The target was tRNA_anti-like, from Desulfovibrio.

Target sequence: MRSLVFTFALATALITTGCLKNSPINDLLGPSSDKVAAAPMAQVSDFVTTYKENSVKANKEYAGRWVKITGKVAAISKIKGIIDGRIYYLVDLNDKDGKVSERIVCRFNFNKQDEVAELKQGSIVVFYGRIDDLSNITHKDQHLPMIIDSQIVH

Starting minibinder sequence: SDDGFKYTIDVEDDVATIYYYYNGRLVAELEQNLYGDDDDDDDDRRIYDYNRDIAIDRGYYYAREFLRAA

Folding the sequences together gives this model.
Amino acid sequence: MRSLVFTFALATALITTGCLKNSPINDLLGPSSDKVAAAPMAQVSDFVTTYKENSVKANKEYAGRWVKITGKVAAISKIKGIIDGRIYYLVDLNDKDGKVSERIVCRFNFNKQDEVAELKQGSIVVFYGRIDDLSNITHKDQHLPMIIDSQIVH
Amino acid sequence: SDDGFKYTIDVEDDVATIYYYYNGRLVAELEQNLYGDDDDDDDDRRIYDYNRDIAIDRGYYYAREFLRAA
């Protein structure tokens, strides 16, 4: 008998990968509410536990997949490249239940400034974003991916 | 530094700005809020230092990425 555990990794909805139509209009309007509603939900602790058990396996299975992640806002930062003018907003999430001390970084593109400006440190949020490859980790000792192309789920 | 990367930190009004240089040229800036609540808690300095270390590593990652893409 399979237990009803919300697992980050089950990916049983992979059949509909063709729903990822990347058009410029989607960047302006955001993903459809149907795509956001269908995306699996994970807490920060689920994410951390999955990657700590076997980060190579987790990266092979989950890099590039879209997810909803819920957590507590711990830190907000802005990174700017001087030469190319690129801007990212980075939001660190703690586990909302405190089950782990590790944080997950959610990256927002430059056009999300107003969205990120709404955030308050300590608040519980849900973000929708894409799990990045571990080759792009920003803190080598954590071995945790970033969540990129993030947006707030209202 | 030995890899050509250096950083400096400026802290003002509870915001750290980290400047990243490659061979003397500014390539990236990171701004991060370093304060939690103004509670008189032993954890205040620990939270500050933890966020700073993460910000430093994060900025180095992006400094290299921006150079690689150039």

All structures and effects on binding described here came from computation, and none was measured.

## Design 1: L26W and L30Q

Both mutations lay in the binder's third strand, where L26 rested against target I82 and L30 against target I79. The pair was predicted to be very harmful, and the starting sequence remained the working design. The variant could not be placed reliably on the target. A polar glutamine may have been a poor partner for I79, or the tryptophan too bulky.

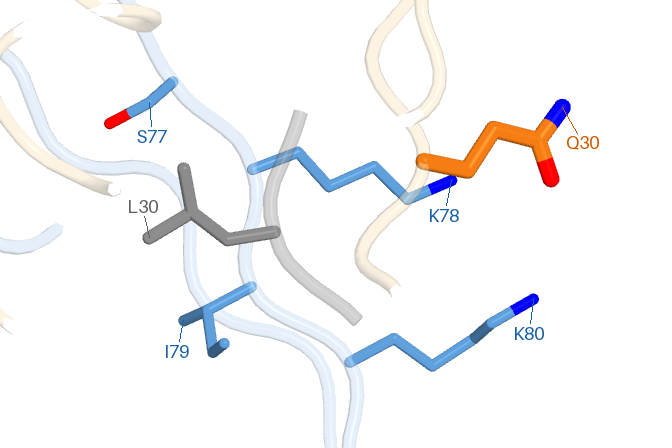
L30Q, laid onto the earlier pose near target S77, K78, I79 and K80, with the old side chain gray, the new one orange and the target blue. These views use one predicted model apiece and draw its polar contacts as dashes; the discussion ignores those that don't recur across predictions.

## Design 2: Y35A and Y50E

Binder Y35, in a loop, grazed target Q121, while Y50, in the helix, leaned on target R103. This variant ranked better and became the working design. A35 formed a backbone hydrogen bond to Q121, but E50 found no consistent partner, and binder I54 and R58 lost contact with target H139 and V105, respectively. These contacts did not clearly explain the gain.

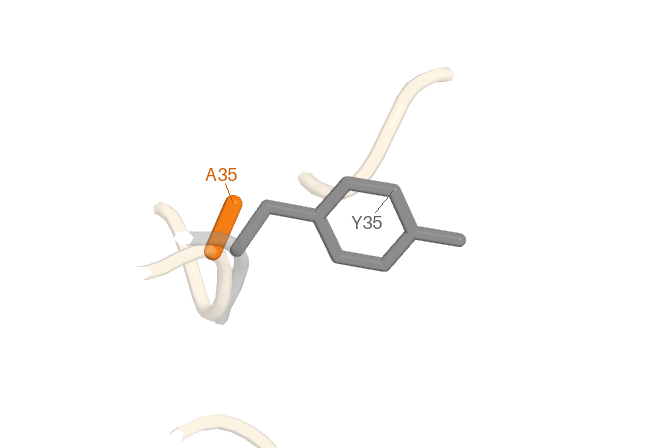
Y35A, with no target residue close enough to be drawn.

## Design 3: L30A and A70V

Strand residue L30 lay against target I79, and the binder's terminal A70 touched target I83. Predicted binding was sharply reduced, and both mutations were dropped. V70 kept the I83 contact, whereas A30 only brushed target K78 and I79, and binder Y62 lost target L90. Shortening residue 30 probably left the hydrophobic center of the interface underfilled.

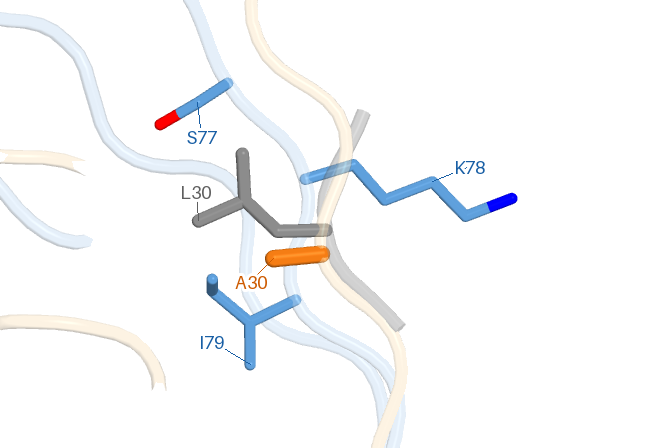
L30A beside target S77, K78 and I79.

## Design 4: R58L and Y62F

In the binder helix, R58 formed a salt bridge with target D92, hydrogen-bonded to S77 and touched L90. Binder Y62 contacted target I79, Y88 and L90 and hydrogen-bonded to R107. The mutations were together predicted to be helpful, and both entered the working design.

L58 nestled among target L90, V105, I137 and L144. F62 lost the hydrogen bond but still lay against R107, kept the other contacts and added target M146, while binder Q32 took over the bond to S77. Covering this largely nonpolar patch with nonpolar side chains apparently outweighed the lost polar interactions.

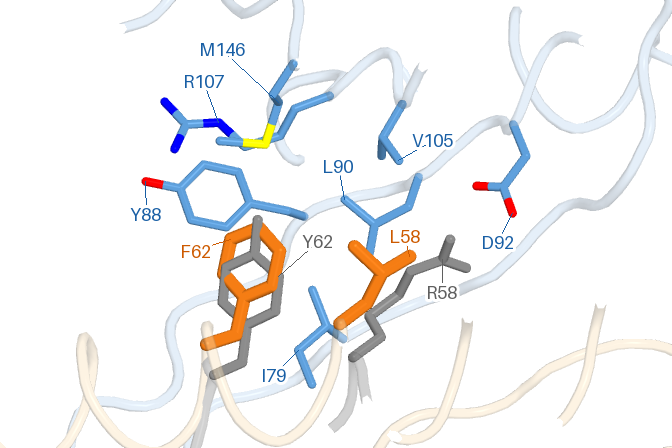
R58L and Y62F among target I79, Y88, L90, D92, V105, R107 and M146.

## Design 5: L30H and F62V

Binder L30 touched target S77 and I79, and F62 spanned target I79, Y88, L90, R107 and M146. The variant ranked far lower and was set aside. H30 hydrogen-bonded to S77 and reached L90, but V62 fell short of Y88 and R107. A polar ring beside I79, a side chain too short at 62, or both could have been responsible.

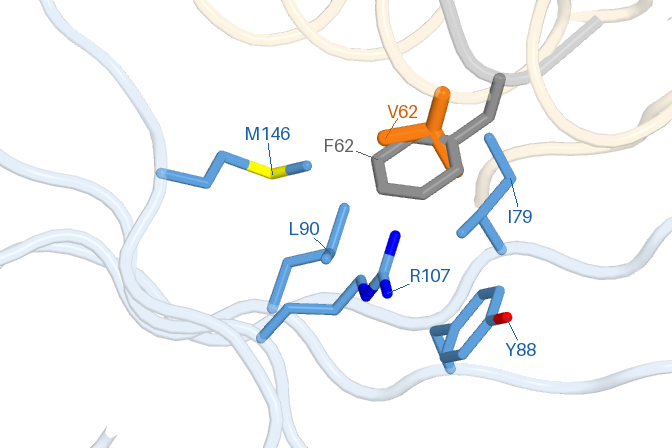
F62V with target I79, Y88, L90, R107 and M146.

## Design 6: L58F and F66V

Helix residue L58 occupied the target patch around V105, while F66 covered target I79, K80, G81, R86 and Y88. Predicted binding fell steeply, so the working design stood. F58 left V105, I137 and L144 for I79 and M146, V66 touched target I83 and D84 instead, and binder F62 lost L90, R107 and M146. The helix seemed to have shifted, perhaps because the ring fit poorly at 58 or valine could not anchor position 66.

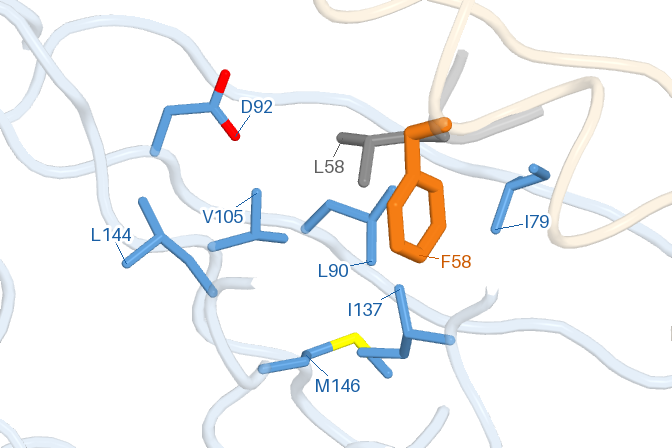
L58F with target I79, L90, D92, V105, I137, L144 and M146.

## Design 7: L30M and F62Y

Binder L30 and F62 met target I79 from the strand and the helix, respectively. Predicted binding was essentially unchanged, and neither mutation was kept. M30 contacted target I79 and L90, and Y62 restored the hydrogen bond to R107. Methionine thus appeared an adequate hydrophobic substitute. The tolerance of tyrosine also hinted that the gain in design 4 owed more to R58L.

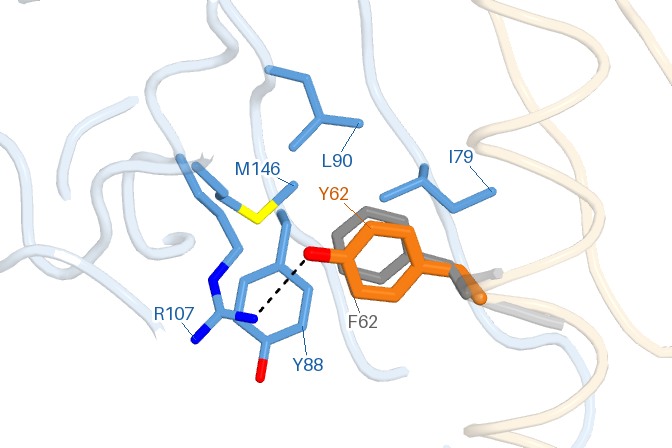
F62Y with target I79, Y88, L90, R107 and M146.

## Design 8: G59W and F62W

In the helix, G59 made only glancing contact with target I79, close to where F62 lay across Y88 and L90. This variant ranked much worse and was discarded. W62 retained the phenylalanine's partners and W59 gained none, while binder N51 lost target A74 and A75 and binder I54 lost H139. The added bulk, particularly in place of a glycine, may have unseated the helix.

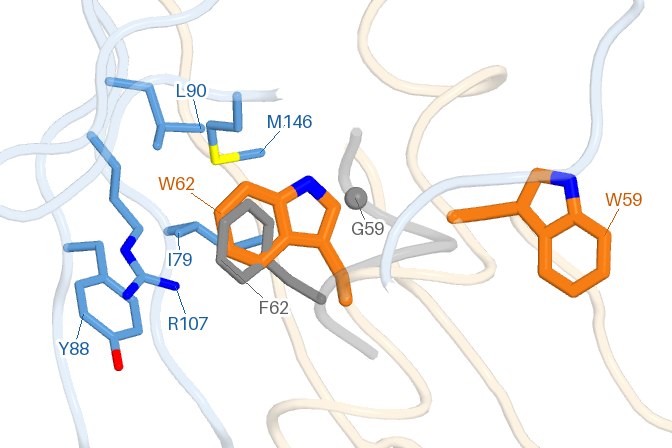
G59W and F62W near target I79, Y88, L90, R107 and M146.

## Design 9: N33T and D41P

Binder N33, in the third strand, skimmed target I76, and loop residue D41 had no lasting target contact. The mutations were predicted to be harmless but were not adopted. T33 remained at the fringe of I76 and P41 stayed clear of the target, consistent with both positions being peripheral.

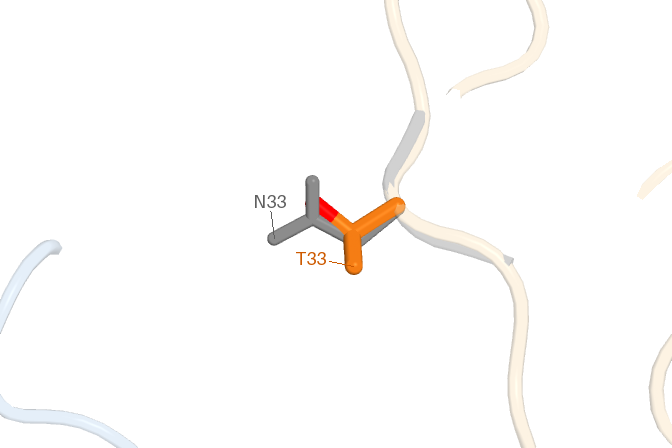
N33T, with no target residue near enough to be shown.

## Design 10: R46N and L58M

Helix residue R46 lightly touched target V100, and L58 contacted target L90, V105, I137 and L144. The variant ranked about level with the working design, which was retained. N46 had no persistent partner. M58 kept L90 and V105 and exchanged I137 and L144 for D92, suggesting that a flexible nonpolar chain could also serve this patch.

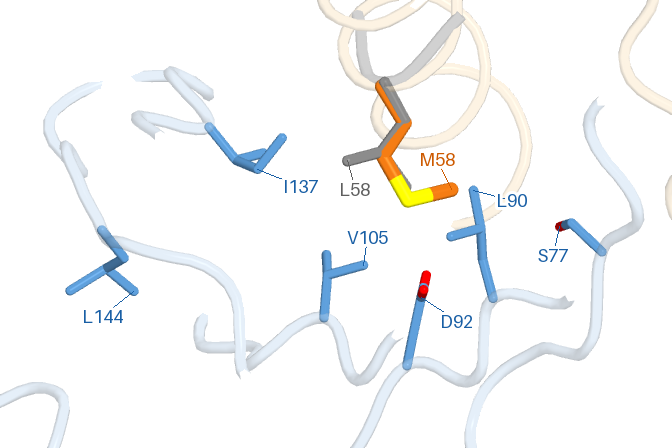
L58M with target S77, L90, D92, V105, I137 and L144.

## Design 11: A28K and A35G

Strand residue A28 sat just within reach of target I79, K80 and I82, and loop residue A35 brushed target Q121. Predicted binding was greatly reduced, and the pair was rejected. No dependable bound arrangement emerged, so the cause was uncertain. A long, positive lysine may have been crowded or repelled near target K80, and glycine may have loosened the binder loop.

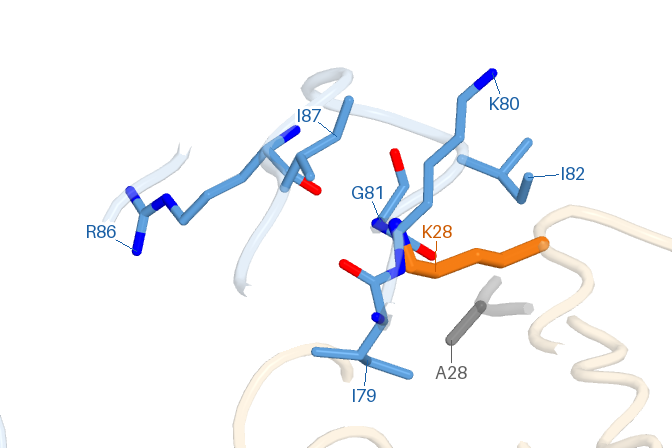
A28K, laid onto the earlier pose, near target I79, K80, G81, I82, R86 and I87.

## Design 12: V27L and E31Q

Binder V27 and E31 formed backbone-to-backbone hydrogen bonds with target I82 and K78, respectively. The ranking hardly moved, and the working design stayed as it was. Both bonds survived, although binder E29 lost its contact with I82. Because strands pair through main-chain atoms, these side chains probably mattered little.

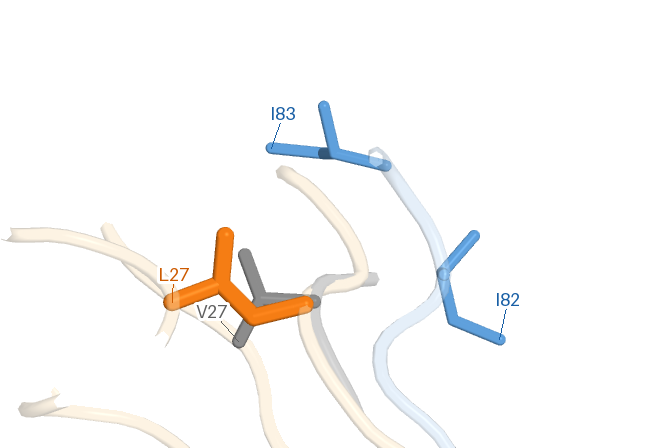
V27L beside target I82 and I83.

## Design 13: I54Y and F66Y

Helix residue I54 touched target R103 and H139, while F66 lay over target I79 through G81, R86 and Y88. The pair was predicted to be neutral and was not carried forward. Y54 additionally reached target D92, V105 and I137. Y66 lost Y88 but hydrogen-bonded to the R86 backbone. Both sites seemed to accommodate tyrosine, yet the broader contact brought no net gain.

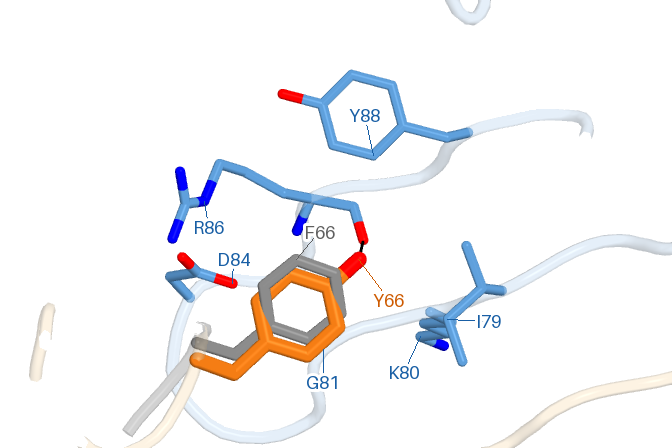
F66Y with target I79, K80, G81, D84, R86 and Y88.

## Design 14: E31L and F62M

Binder E31 paired with the backbone of target K78, and F62 covered the target surface from I79 to R107 and M146. Predicted binding showed no clear change, leaving the working design in place. L31 preserved the backbone bond, and M62 held only target I79 and Y88. A ring was apparently not essential at 62, and reaching Y88, which valine had missed, may have mattered more.

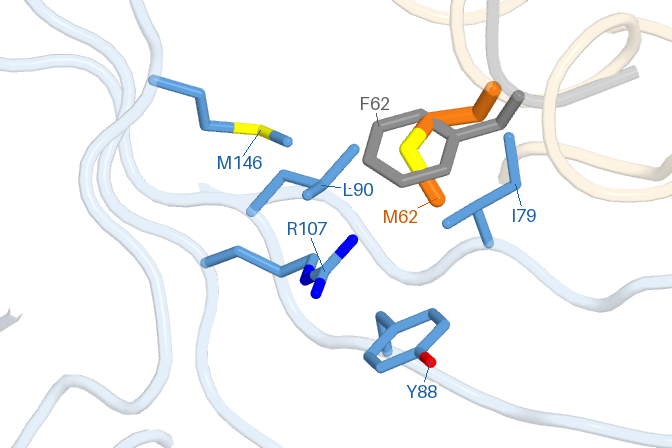
F62M with target I79, Y88, L90, R107 and M146.

## Design 15: L30I and Q32R

In the third strand, L30 contacted target S77 and I79, and Q32 hydrogen-bonded to S77. Predicted binding was improved, and this became the working design.

I30 kept the same partners. R32 retained the S77 bond, lay against target A75 and formed a salt bridge with D92, despite the like charge of target R103 nearby. Binder A35 regained its bond to target Q121, while N51 lost A74 and A75. Arginine plausibly helped by supplying the partner D92 had lost with R58L, although isoleucine's preference for strands could also have contributed.

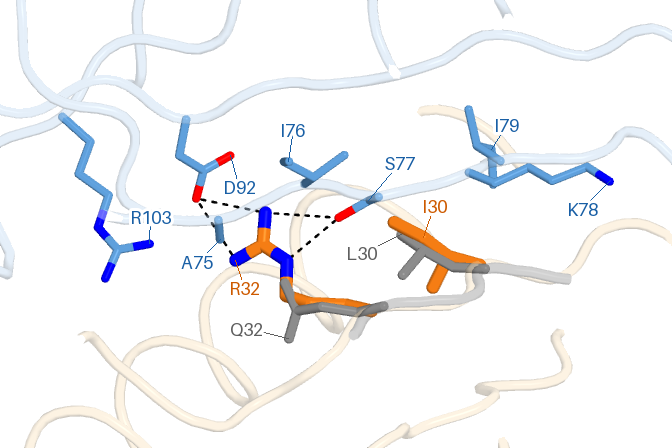
L30I and Q32R with target A75, I76, S77, K78, I79, D92 and R103.

## Design 16: L26H and I47E

Strand residue L26 rested on target I82, and helix residue I47 on target V100. The variant ranked neither higher nor lower to any clear degree and was not kept. H26 still touched I82, and E47 traded V100 for a salt bridge with target R103, possibly an even exchange. The tolerance of histidine suggested that position 26 did not require leucine.

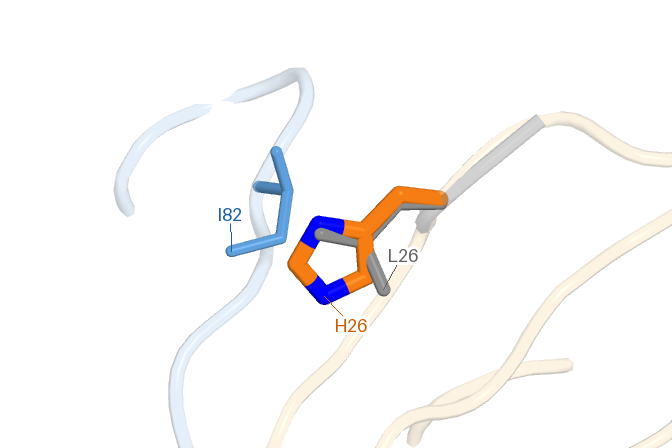
L26H beside target I82.

## Design 17: A28V and E50Y

Strand residue A28 grazed target I79 through I82. In the helix, E50 by now contacted target V100 and S101, hydrogen-bonded to H139 and formed a salt bridge with K140. The variant ranked worse, and both mutations were dropped.

V28 pressed against I79, while binder F66 lost that contact. Y50 touched target R103 and bonded to the S101 backbone but gave up the H139 hydrogen bond and the salt bridge. Crowding at 28 or loss of the acid at 50 could each have explained the decline.

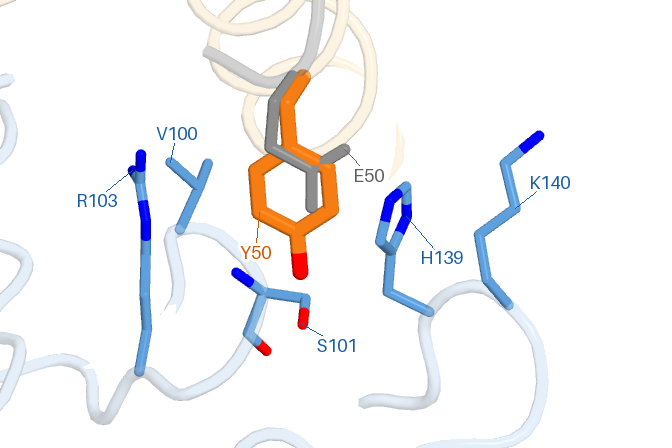
E50Y with target V100, S101, R103, H139 and K140.

## The final design

Design 15 was the best overall. Carrying L30I, Q32R, Y35A, Y50E, R58L and Y62F, it ranked far higher than the starting sequence, and its interface was predicted with confidence.

Final sequence: SDDGFKYTIDVEDDVATIYYYYNGRLVAEIERNLAGDDDDDDDDRRIYDENRDIAIDLGYYFAREFLRAA

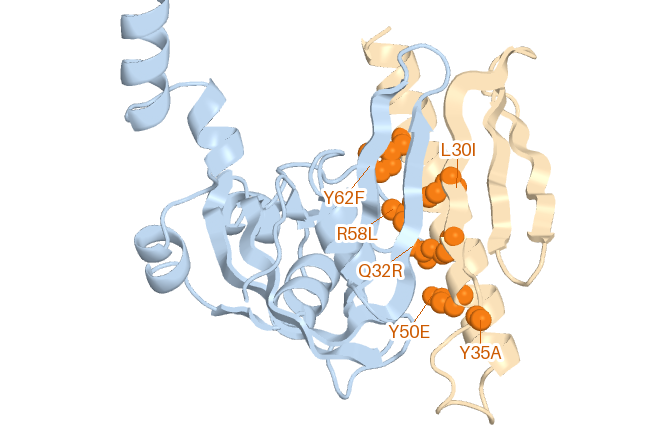
The final complex, with the target pale blue, the binder pale orange and side chains that differ from the start as orange spheres.

The predictions favored a binder strand paired through positions 27, 29 and 31 with the backbone of target I82, K80 and K78, with latitude in the side chains at 27 and 31. The hydrophobic center called for isoleucine, leucine or methionine at 30 against target I79, and leucine or methionine at 58 against target L90 and V105. Phenylalanine, tyrosine or methionine suited position 62 over target I79 and Y88, and phenylalanine or tyrosine suited 66 beside target G81 and R86. At the rim, the favored design placed arginine at 32 by target D92 and glutamate at 50 by target H139 and K140.

Because mutations were always made in pairs, individual effects remained inferences. With that caveat, the predictions argued against small or polar residues at 30, valine at 62 or 66, phenylalanine at 58, and enlarging binder A28 or G59.